User: The target is Rof, a transcriptional antiterminator from Gammaproteobacteria.

Target sequence: MTDYTPIDCGLHSEYELAIMHGDMLRLEWHDESCQPHIEPVKPLDLQAHNSEEFLLVETREGEKLQIRLDRIVHKETI

Starting antibody Fv, numbered sequentially along each chain: VH: QVQLLQSGAELVRPGSSVKISCKASGYDFTSRAIHWVKQRPGQGLEWIGQINPKKGNTHYNGNFRDKATLTADKSSSTAYMHLSSLTSEDSAVYFCARPEPGYSYFAYWGQGTLVTVSA VL: DIQMTQSPASLSVSVGETVTITCRASENIFLFLIWYQQKQGKSPQLLVYAASYLADGVPSRFSGSGSGTQYSLKINSLQSEDFGSYYCQHVQQIPDTFGAGTKLEIK

The two are predicted to dock like this:
């Protein structure tokens, strides 16, 4: 289990705005196996589980992923 | 193991049609889209389109909208591509492929189906 | 549609040489670039995803790089098993266009 580190409030607000606008993002994250992902995703929601926060995203294939916010290393509106 | 097994080679006449199958095994067929790719002899790869087997929704390369029709049969875990109004330009190897979960790249490919259109 | 211009179309090289293959996209593809290798008579196989990450089992002599509209695949110290065709593909937006390919042949 990797300890969760809350993200900056400004960054949290950027995700909220992206969700509200229906933005597509280039999102970079490392999964639980430390494998790198760089994928086009649509952020759908911010969710909390067990004091950790996650970005719910949808891939172009319609796959829903929950990505813990502190595993995200970069985002860019595309 | 994830496997995509395609139907056998086809020799057909111009103006006819053909239906190629891609049988999936080793995973939940409805969990990922099936993509189709064309490769003419000695030439490169061309993305044809994709089908999501869960709802049957499709997206096509504009070059193939009037050529290819993609369908899926959940009960047999099989995706199909129907090619209509065949010409010599349709002679190619056709692949089905599936993305790796969580990624956009095609991790799994069928063995290819050769279609030869000959008078 | 995003056009992918891949070069060169073919290379005739010897084992041990270093080669570079390039792909140019007609617009920004945000690192959504994939490289595949295809051996004669076989299906394509993943080499590189996200422009620079090697797929599992791919030798370290392969490397991908680039950003924006320009991307490269480099093969250091080419081995006999590396001959075949190489394709880039973007996955920025539908249609997911491939480059025309590069055929790598023994000199």
């Amino acid at each position: 289990m990797t300890d969760y580190t809350p993200i900056d409030c400004g960054l949290h607000s950027e995700y909220e705005l992206a969700i509200m606008h229906g933005d597509m993002l280039r999102l970079e994250w490392h999964d639980e196996s430390c494998q790198p992902h760089i994928e086009p995703v649509k952020p759908l929601d911010l969710q909390a589980h067990n004091s950790e926060e996650f970005l719910l995203v949808e891939t172009r294939e319609g796959e829903k992923l929950q990505i813990r916010l502190d595993r995200i290393v970069h985002k860019e509106t595309i | 193991q994830v496997q995509l097994l395609q139907s056998g080679a086809e020799l057909v006449r111009p103006g006819s049609s053909v239906k190629i199958s891609c049988k999936a095994s080793g995973y939940d067929f409805t969990s990922r889209a099936i993509h189709w790719v064309k490769q003419r002899p000695g030439q490169g790869l061309e993305w044809i389109g994709q089908i999501n087997p869960k709802k049957g929704n499709t997206h096509y390369n504009g070059n193939f909208r009037d050529k290819a029709t993609l369908t899926a049969d959940k009960s047999s875990s099989t995706a199909y591509m129907h090619l209509s109004s065949l010409t010599s330009e349709d002679s190619a190897v056709y692949f089905c492929a599936r993305p790796e979960p969580g990624y956009s790249y095609f991790a799994y490919w069928g063995q290819g189906t050769l279609v030869t259109v000959s008078a | 549609d995003i056009q992918m211009t891949q070069s060169p179309a073919s290379l005739s090289v010897s084992v041990g040489e270093t080669v570079t293959i390039t792909c140019r996209a007609s617009e920004n593809i945000f690192l959504f670039l994939i490289w595949y290798q295809q051996k004669q008579g076989k299906s394509p196989q993943l080499l590189v995803y996200a422009a620079s990450y090697l797929a599992d089992g791919v030798p370290s002599r392969f490397s991908g790089s680039g950003s924006g509209t320009q991307y490269s695949l480099k093969i250091n110290s080419l081995q006999s098993e590396d001959f075949g065709s190489y394709y880039c593909q973007h996955v920025q937006q539908i249609p997911d266009t491939f480059g025309a390919g590069t055929k790598l042949e023994i000199k």

Expert: All structures and binding effects discussed here are computed predictions, and none has been measured.

User: What does heavy-chain Y103P do?

Expert: It is predicted to destabilize the complex severely. Y103, in CDR-H3, lies against target H37 and hydrogen bonds to it and to the backbone of P36. Proline cannot make those bonds and constrains the loop, which may be the problem, but the variant's pose is too uncertain to tell.

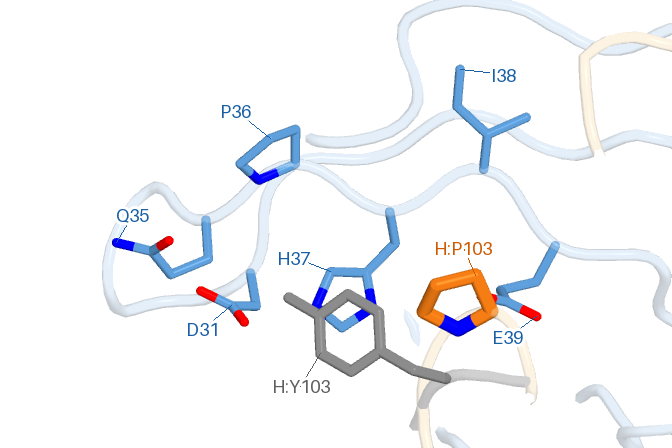
Heavy-chain Y103P overlaid on the earlier pose near target P36 and H37, with the old side chain gray, the new one orange and target residues blue. These views use one predicted model apiece and draw its polar contacts as dashes; a bond that most other predictions lack is treated as absent in the text.

User: And heavy-chain Y103F?

Expert: This variant scores above the starting design and becomes the reference. Phenylalanine gives up both hydrogen bonds but still rests on target H37 and now meets Q35. The ring seems to be what counts, while the hydroxyl may not repay the cost of shedding its water.

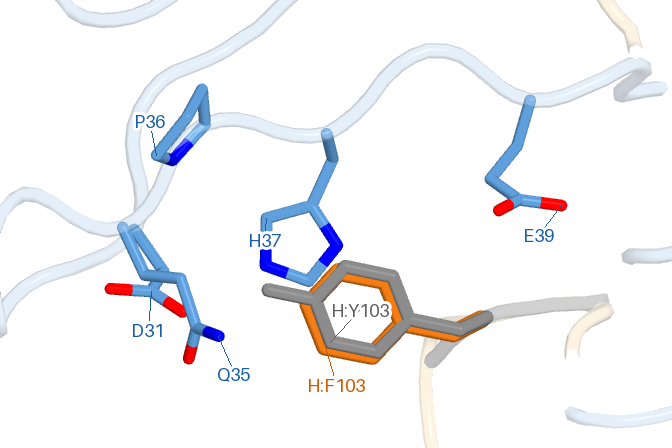
Heavy-chain Y103F beside target Q35, P36 and H37.

User: How does light-chain L31Y fare?

Expert: It scores below the reference. In CDR-L1, leucine makes a nonpolar contact with target I38, whereas tyrosine leans on R26 instead. The larger ring may be a poor fit between the two.

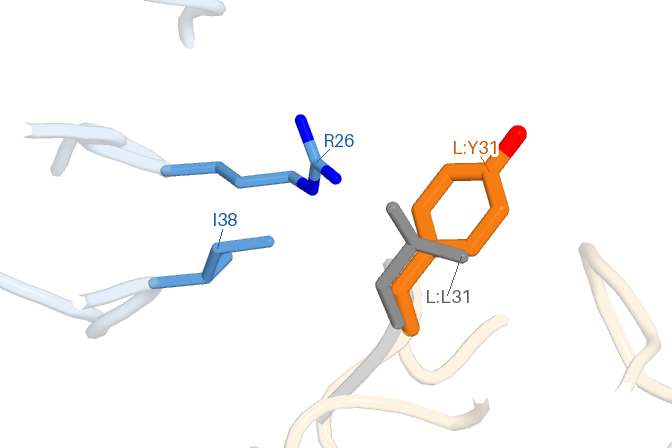
Light-chain L31Y with target R26 and I38.

User: What about light-chain I94F?

Expert: The change is predicted to stabilize the complex, and it joins Y103F in the reference. Isoleucine in CDR-L3 only grazes target R60, while phenylalanine packs against it, plausibly because a flat ring suits arginine's flat, charged end. Elsewhere, heavy-chain Q50 gains a hydrogen bond to target E61, although light-chain D96 comes close to that like charge and heavy-chain R32 stops packing against target E63.

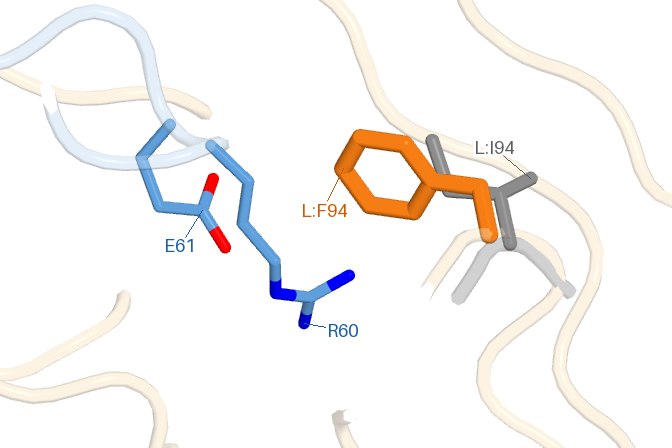
Light-chain I94F near target R60 and E61.

User: What happens with light-chain Y53H?

Expert: It is predicted to destabilize the complex, so tyrosine stays. In the reference, this CDR-L2 residue hydrogen bonds to target E28 and covers P36 and I38. Histidine retains only P36, probably because it is too short to reach the others. The bond from heavy-chain Q50 to target E61 also disappears.

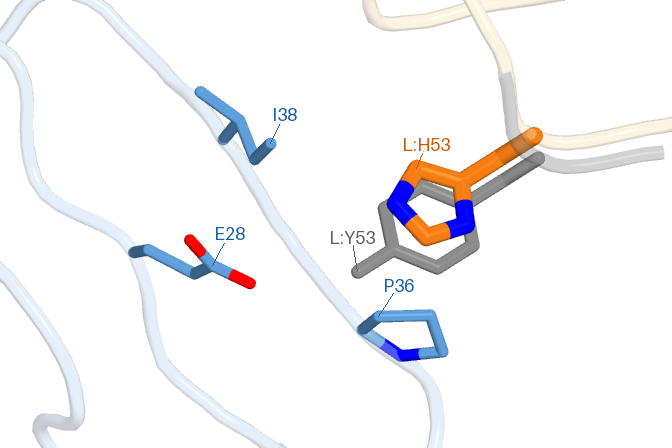
Light-chain Y53H with target E28, P36 and I38.

User: Suppose heavy-chain P101K is combined with light-chain F30H, L31D and Y53R?

Expert: The set scores above the reference, and all four changes carry forward. Light-chain R53 trades a hydrogen bond and packing for a salt bridge with target E28, despite lying near the positive R26. Light-chain H30 keeps the contacts with target E76 and I78, and its backbone bonds to R26. Light-chain D31 and heavy-chain K101 only brush the target.

Heavy-chain R32 also switches its salt bridge from target E63 to E39 and E61. The backbone of heavy-chain A33 now bonds to that E61, while heavy-chain H35 and Q50 let go of it. Better charge pairing may explain the gain, but no single change can be credited.

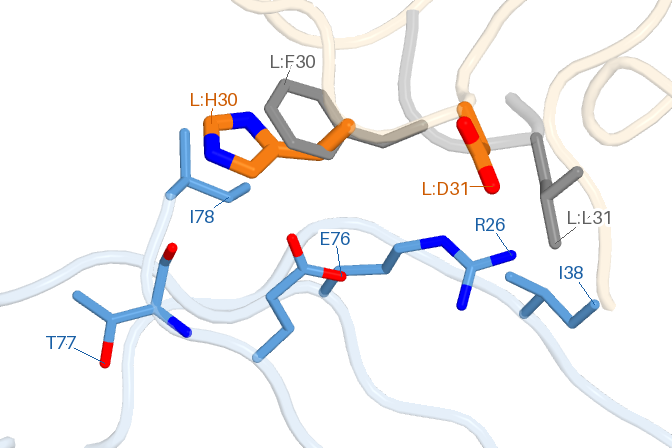
Light-chain F30H and L31D near target R26, E76 and I78.

User: What comes of heavy-chain A33V and F103M with light-chain H30K and F94Y?

Expert: Together they score far below the reference. Heavy-chain F103 now rests on target P36 and I38, and methionine shifts to Q35 and H37. Heavy-chain V33 lacks alanine's backbone bond to target E61, and heavy-chain R32 returns to target E63. Light-chain K30 loses target E76, while light-chain Y94 still covers target R60. The harm may lie in the rearranged heavy-chain contacts, though the changes cannot be separated.

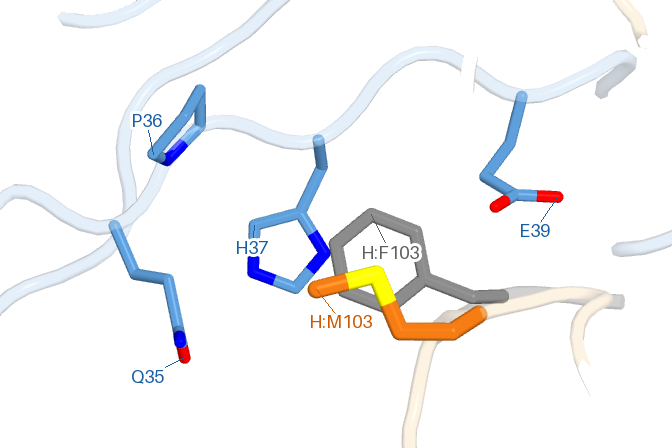
Heavy-chain F103M near target Q35, P36 and H37, with the old binder overlaid on the new pose.

User: Does heavy-chain K55H make a difference?

Expert: It scores about level with the reference, which is kept. Lysine in CDR-H2 skims target G62 and histidine skims E63, so this position appears peripheral. Heavy-chain N57 loses its bond to the backbone of target E61 at no evident cost.

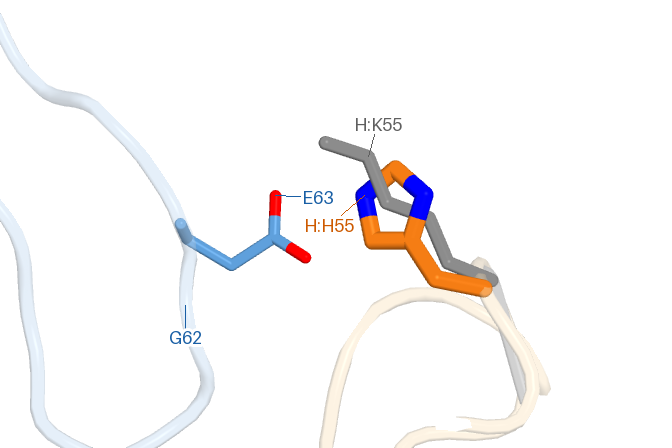
Heavy-chain K55H beside target G62 and E63.

User: How about heavy-chain S31M, A33G, P99S and S104R?

Expert: Predicted stability is essentially unchanged, and none is adopted. On the heavy chain, R104 swaps serine's hydrogen bond to target E39 for a salt bridge with E61, but approaches the positive R60. Heavy-chain S99, H35 and Q50 also bond to target E61. Against that, heavy-chain G33 loses its backbone bond, M31 makes no lasting contact and R32 drops both salt bridges. Gains and losses seem to cancel.

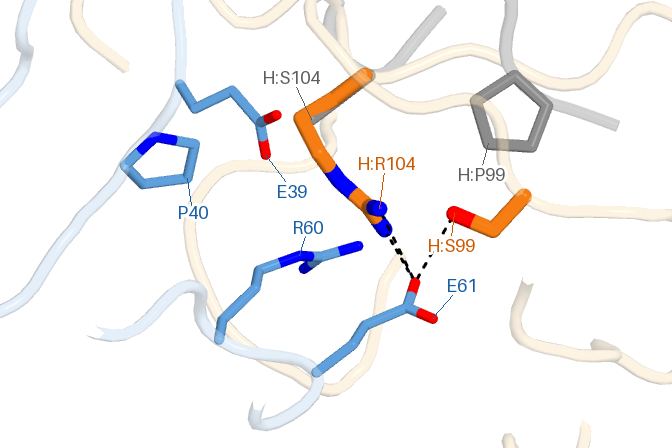
Heavy-chain S104R and P99S near target E39, R60 and E61.

User: And light-chain V91S alone?

Expert: It scores about the same as the reference, so valine remains. Valine in CDR-L3 sits loosely by target P40 and R60, while serine bonds to R60 through its own backbone. Heavy-chain R32 and S104 both lose target E39, which may offset the new bond.

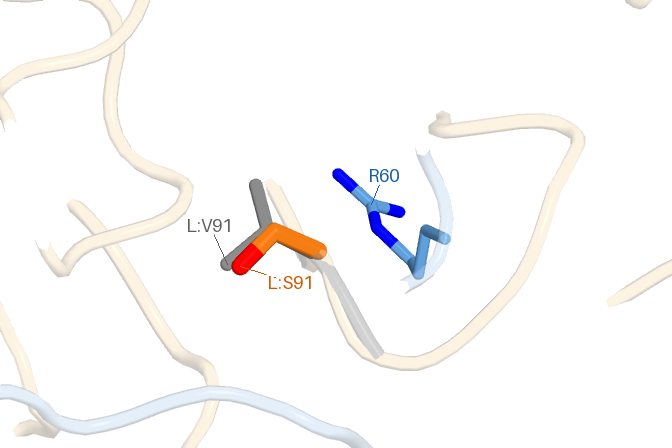
Light-chain V91S beside target R60.

User: What do heavy-chain R32F and F103Q do alongside light-chain Q92V and F94L?

Expert: They are predicted to destabilize the complex strongly. Heavy-chain F32 cannot form arginine's salt bridges to target E39 and E61 and finds no stable contact. Heavy-chain Q103 replaces ring packing with a hydrogen bond to the backbone of target P36. Light-chain V92 loosens the contact with target I78, though light-chain L94 still meets target R60. Losing both a well-placed charge and a ring is a plausible cause, but neither is isolated.

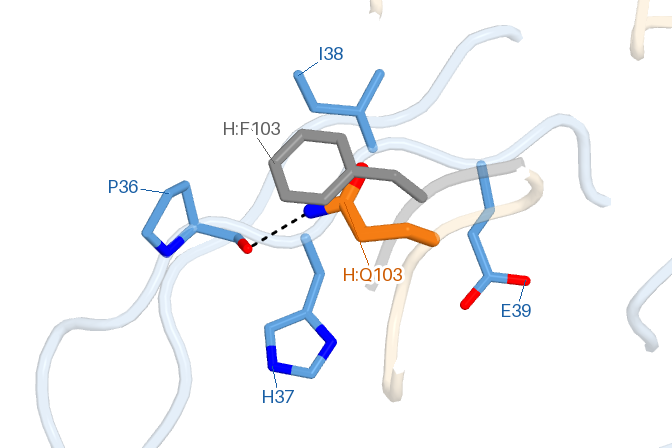
Heavy-chain F103Q with target P36, H37 and I38.

User: What is the effect of light-chain S52D?

Expert: It is predicted to be neutral, and the reference stands. Neither serine nor aspartate at this CDR-L2 position stays in touch with the target, so the added charge has no evident partner.

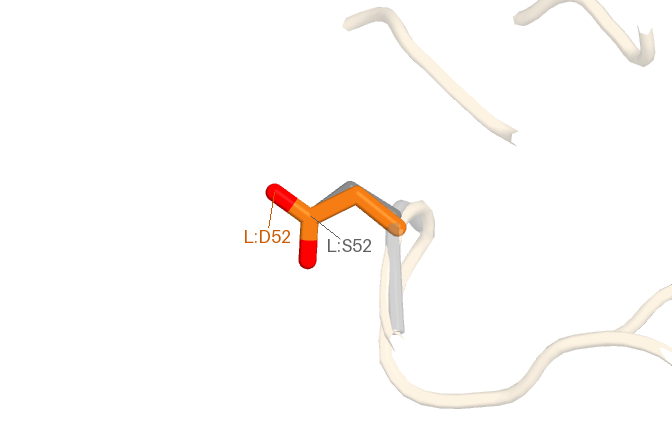
Light-chain S52D, with no target residue near enough to draw.

User: What about heavy-chain P99A with light-chain F32W, R53I and Q92D?

Expert: This variant falls far below the reference in score. Its pose is unreliable, so only the old contacts offer clues. Heavy-chain P99 has little contact to lose. Light-chain F32 fits against target R26, E39 and P40, where tryptophan could be too bulky. Light-chain I53 cannot form a salt bridge with target E28, and light-chain D92 would put a charge by the nonpolar target I78. Any of these might contribute.

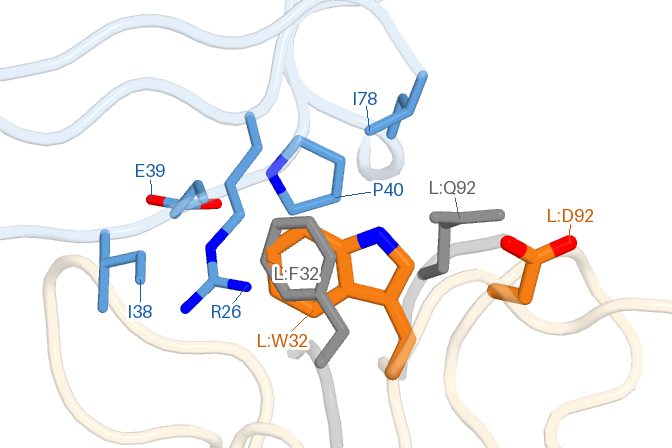
Light-chain F32W and Q92D near target R26, P40 and I78.

User: And heavy-chain S104D with light-chain F32L, Q92L and F94Y?

Expert: The combination scores on a par with the reference and is not retained. Heavy-chain D104 forms a salt bridge with target R60 but faces the like charge of E39, serine's former partner. Light-chain L32 keeps target R26 and P40 while losing E39. Light-chain L92 and Y94 preserve the packing on target I78 and R60, respectively, so these similarly shaped replacements appear tolerable together.

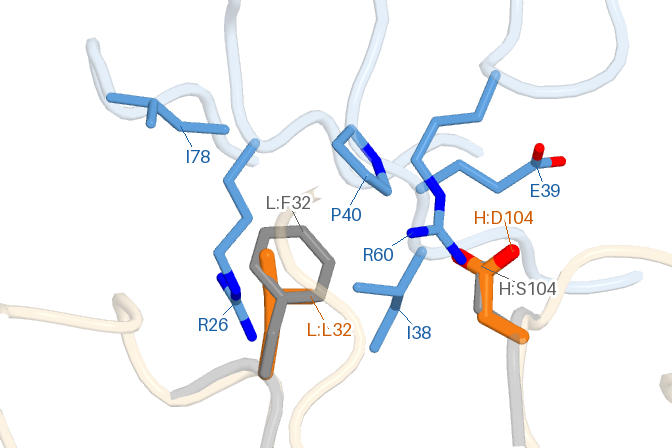
Light-chain F32L and heavy-chain S104D near target E39, P40 and R60.

User: How do heavy-chain N52Y and P99L fare with light-chain V91S and F94L?

Expert: They are predicted to destabilize the complex. Heavy-chain N52 hydrogen bonds to target E63 and the backbone of E61, whereas tyrosine merely rests on G62. Heavy-chain K54 also loses its salt bridge with target E63. Heavy-chain L99 adds packing on target E61, and light-chain S91 and L94 both contact target R60. Since V91S is neutral alone, the other changes are likelier causes, perhaps through the disrupted CDR-H2 bonds.

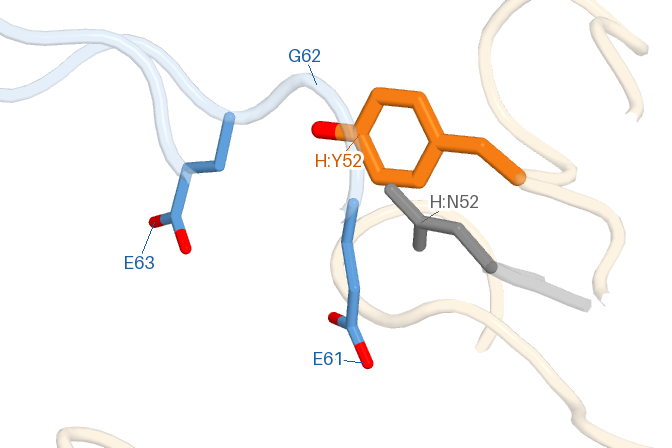
Heavy-chain N52Y beside target E61, G62 and E63.

User: What happens with heavy-chain N52K, K55S and S104R plus light-chain D31Y?

Expert: The variant scores far below the reference, despite new salt bridges. Heavy-chain K52 pairs with target E63, and heavy-chain R104 with target E39 and E61, while pressing against the positive R60. However, the hydrogen bonds of heavy-chain N52 vanish, as do the salt bridges of heavy-chain R32, and heavy-chain S55 falls out of contact. Light-chain Y31 again leans on target R26, as in the unfavorable L31Y variant. The contacts do not explain the size of the drop.

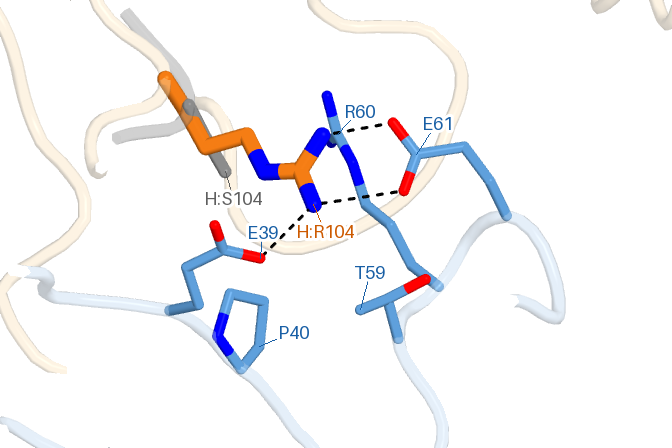
Heavy-chain S104R among target E39, R60 and E61.

User: What does light-chain D31S do?

Expert: Predicted stability hardly moves, so aspartate stays. Both residues only graze target R26, which suggests that the negative charge contributes little here.

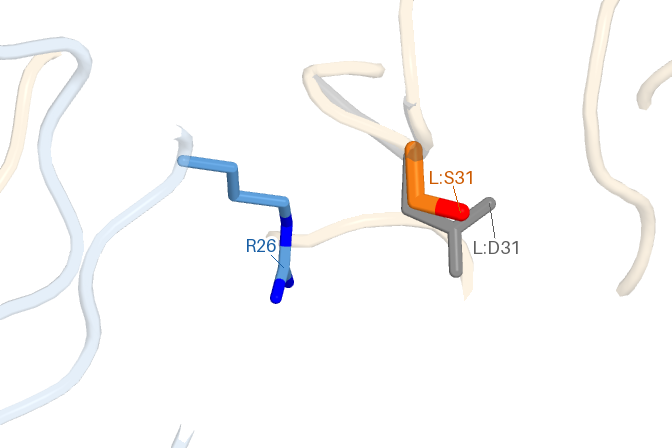
Light-chain D31S beside target R26.

User: Which design is best overall?

Expert: It is the reference carrying heavy-chain P101K and Y103F with light-chain F30H, L31D, Y53R and I94F. It scores far above the starting design, and its interface is predicted with confidence.

Final sequence: VH: QVQLLQSGAELVRPGSSVKISCKASGYDFTSRAIHWVKQRPGQGLEWIGQINPKKGNTHYNGNFRDKATLTADKSSSTAYMHLSSLTSEDSAVYFCARPEKGFSYFAYWGQGTLVTVSA VL: DIQMTQSPASLSVSVGETVTITCRASENIHDFLIWYQQKQGKSPQLLVYAASRLADGVPSRFSGSGSGTQYSLKINSLQSEDFGSYYCQHVQQFPDTFGAGTKLEIK

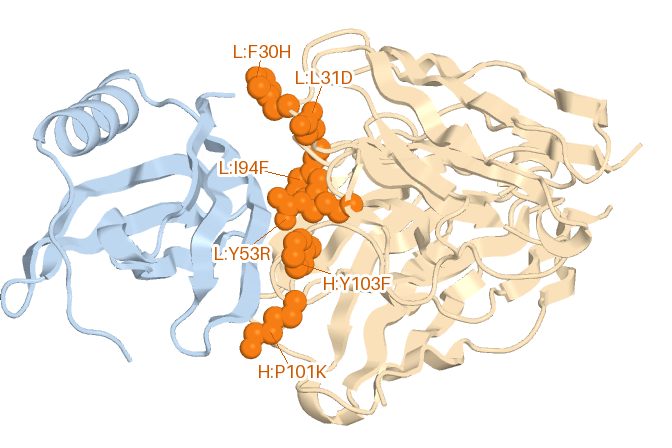
The whole final complex, with the target pale blue, the binder pale orange and side chains that differ from the start as orange spheres.

User: What does this target want from a binder?

Expert: The predictions favor phenylalanine at two positions, each supported by a single change: heavy-chain 103, over target P36 and I38, and light-chain 94, against target R60. They also favor a long side chain at light-chain 53 that reaches target E28, as tyrosine and arginine do.

Evidence for the other positions comes from modelled contacts and combined changes. Heavy-chain R32, N52, K54 and S104 offer positive charges and hydrogen bonds to the acidic target residues E39, E61 and E63, while light-chain D96 pairs with target R60. Light-chain H30, F32 and Q92 cover the surface around target R26, P40 and I78. Heavy-chain 55 and light-chain 52 and 91 tolerate the changes tried.

The predictions argue against proline at heavy-chain 103, tyrosine at light-chain 31 and histidine at light-chain 53, and less directly against replacing heavy-chain N52. Extra salt bridges do not reliably help: at heavy-chain 104, either charge finds a partner but also a like-charged neighbor, and no variant carrying one is predicted to bind better than the reference.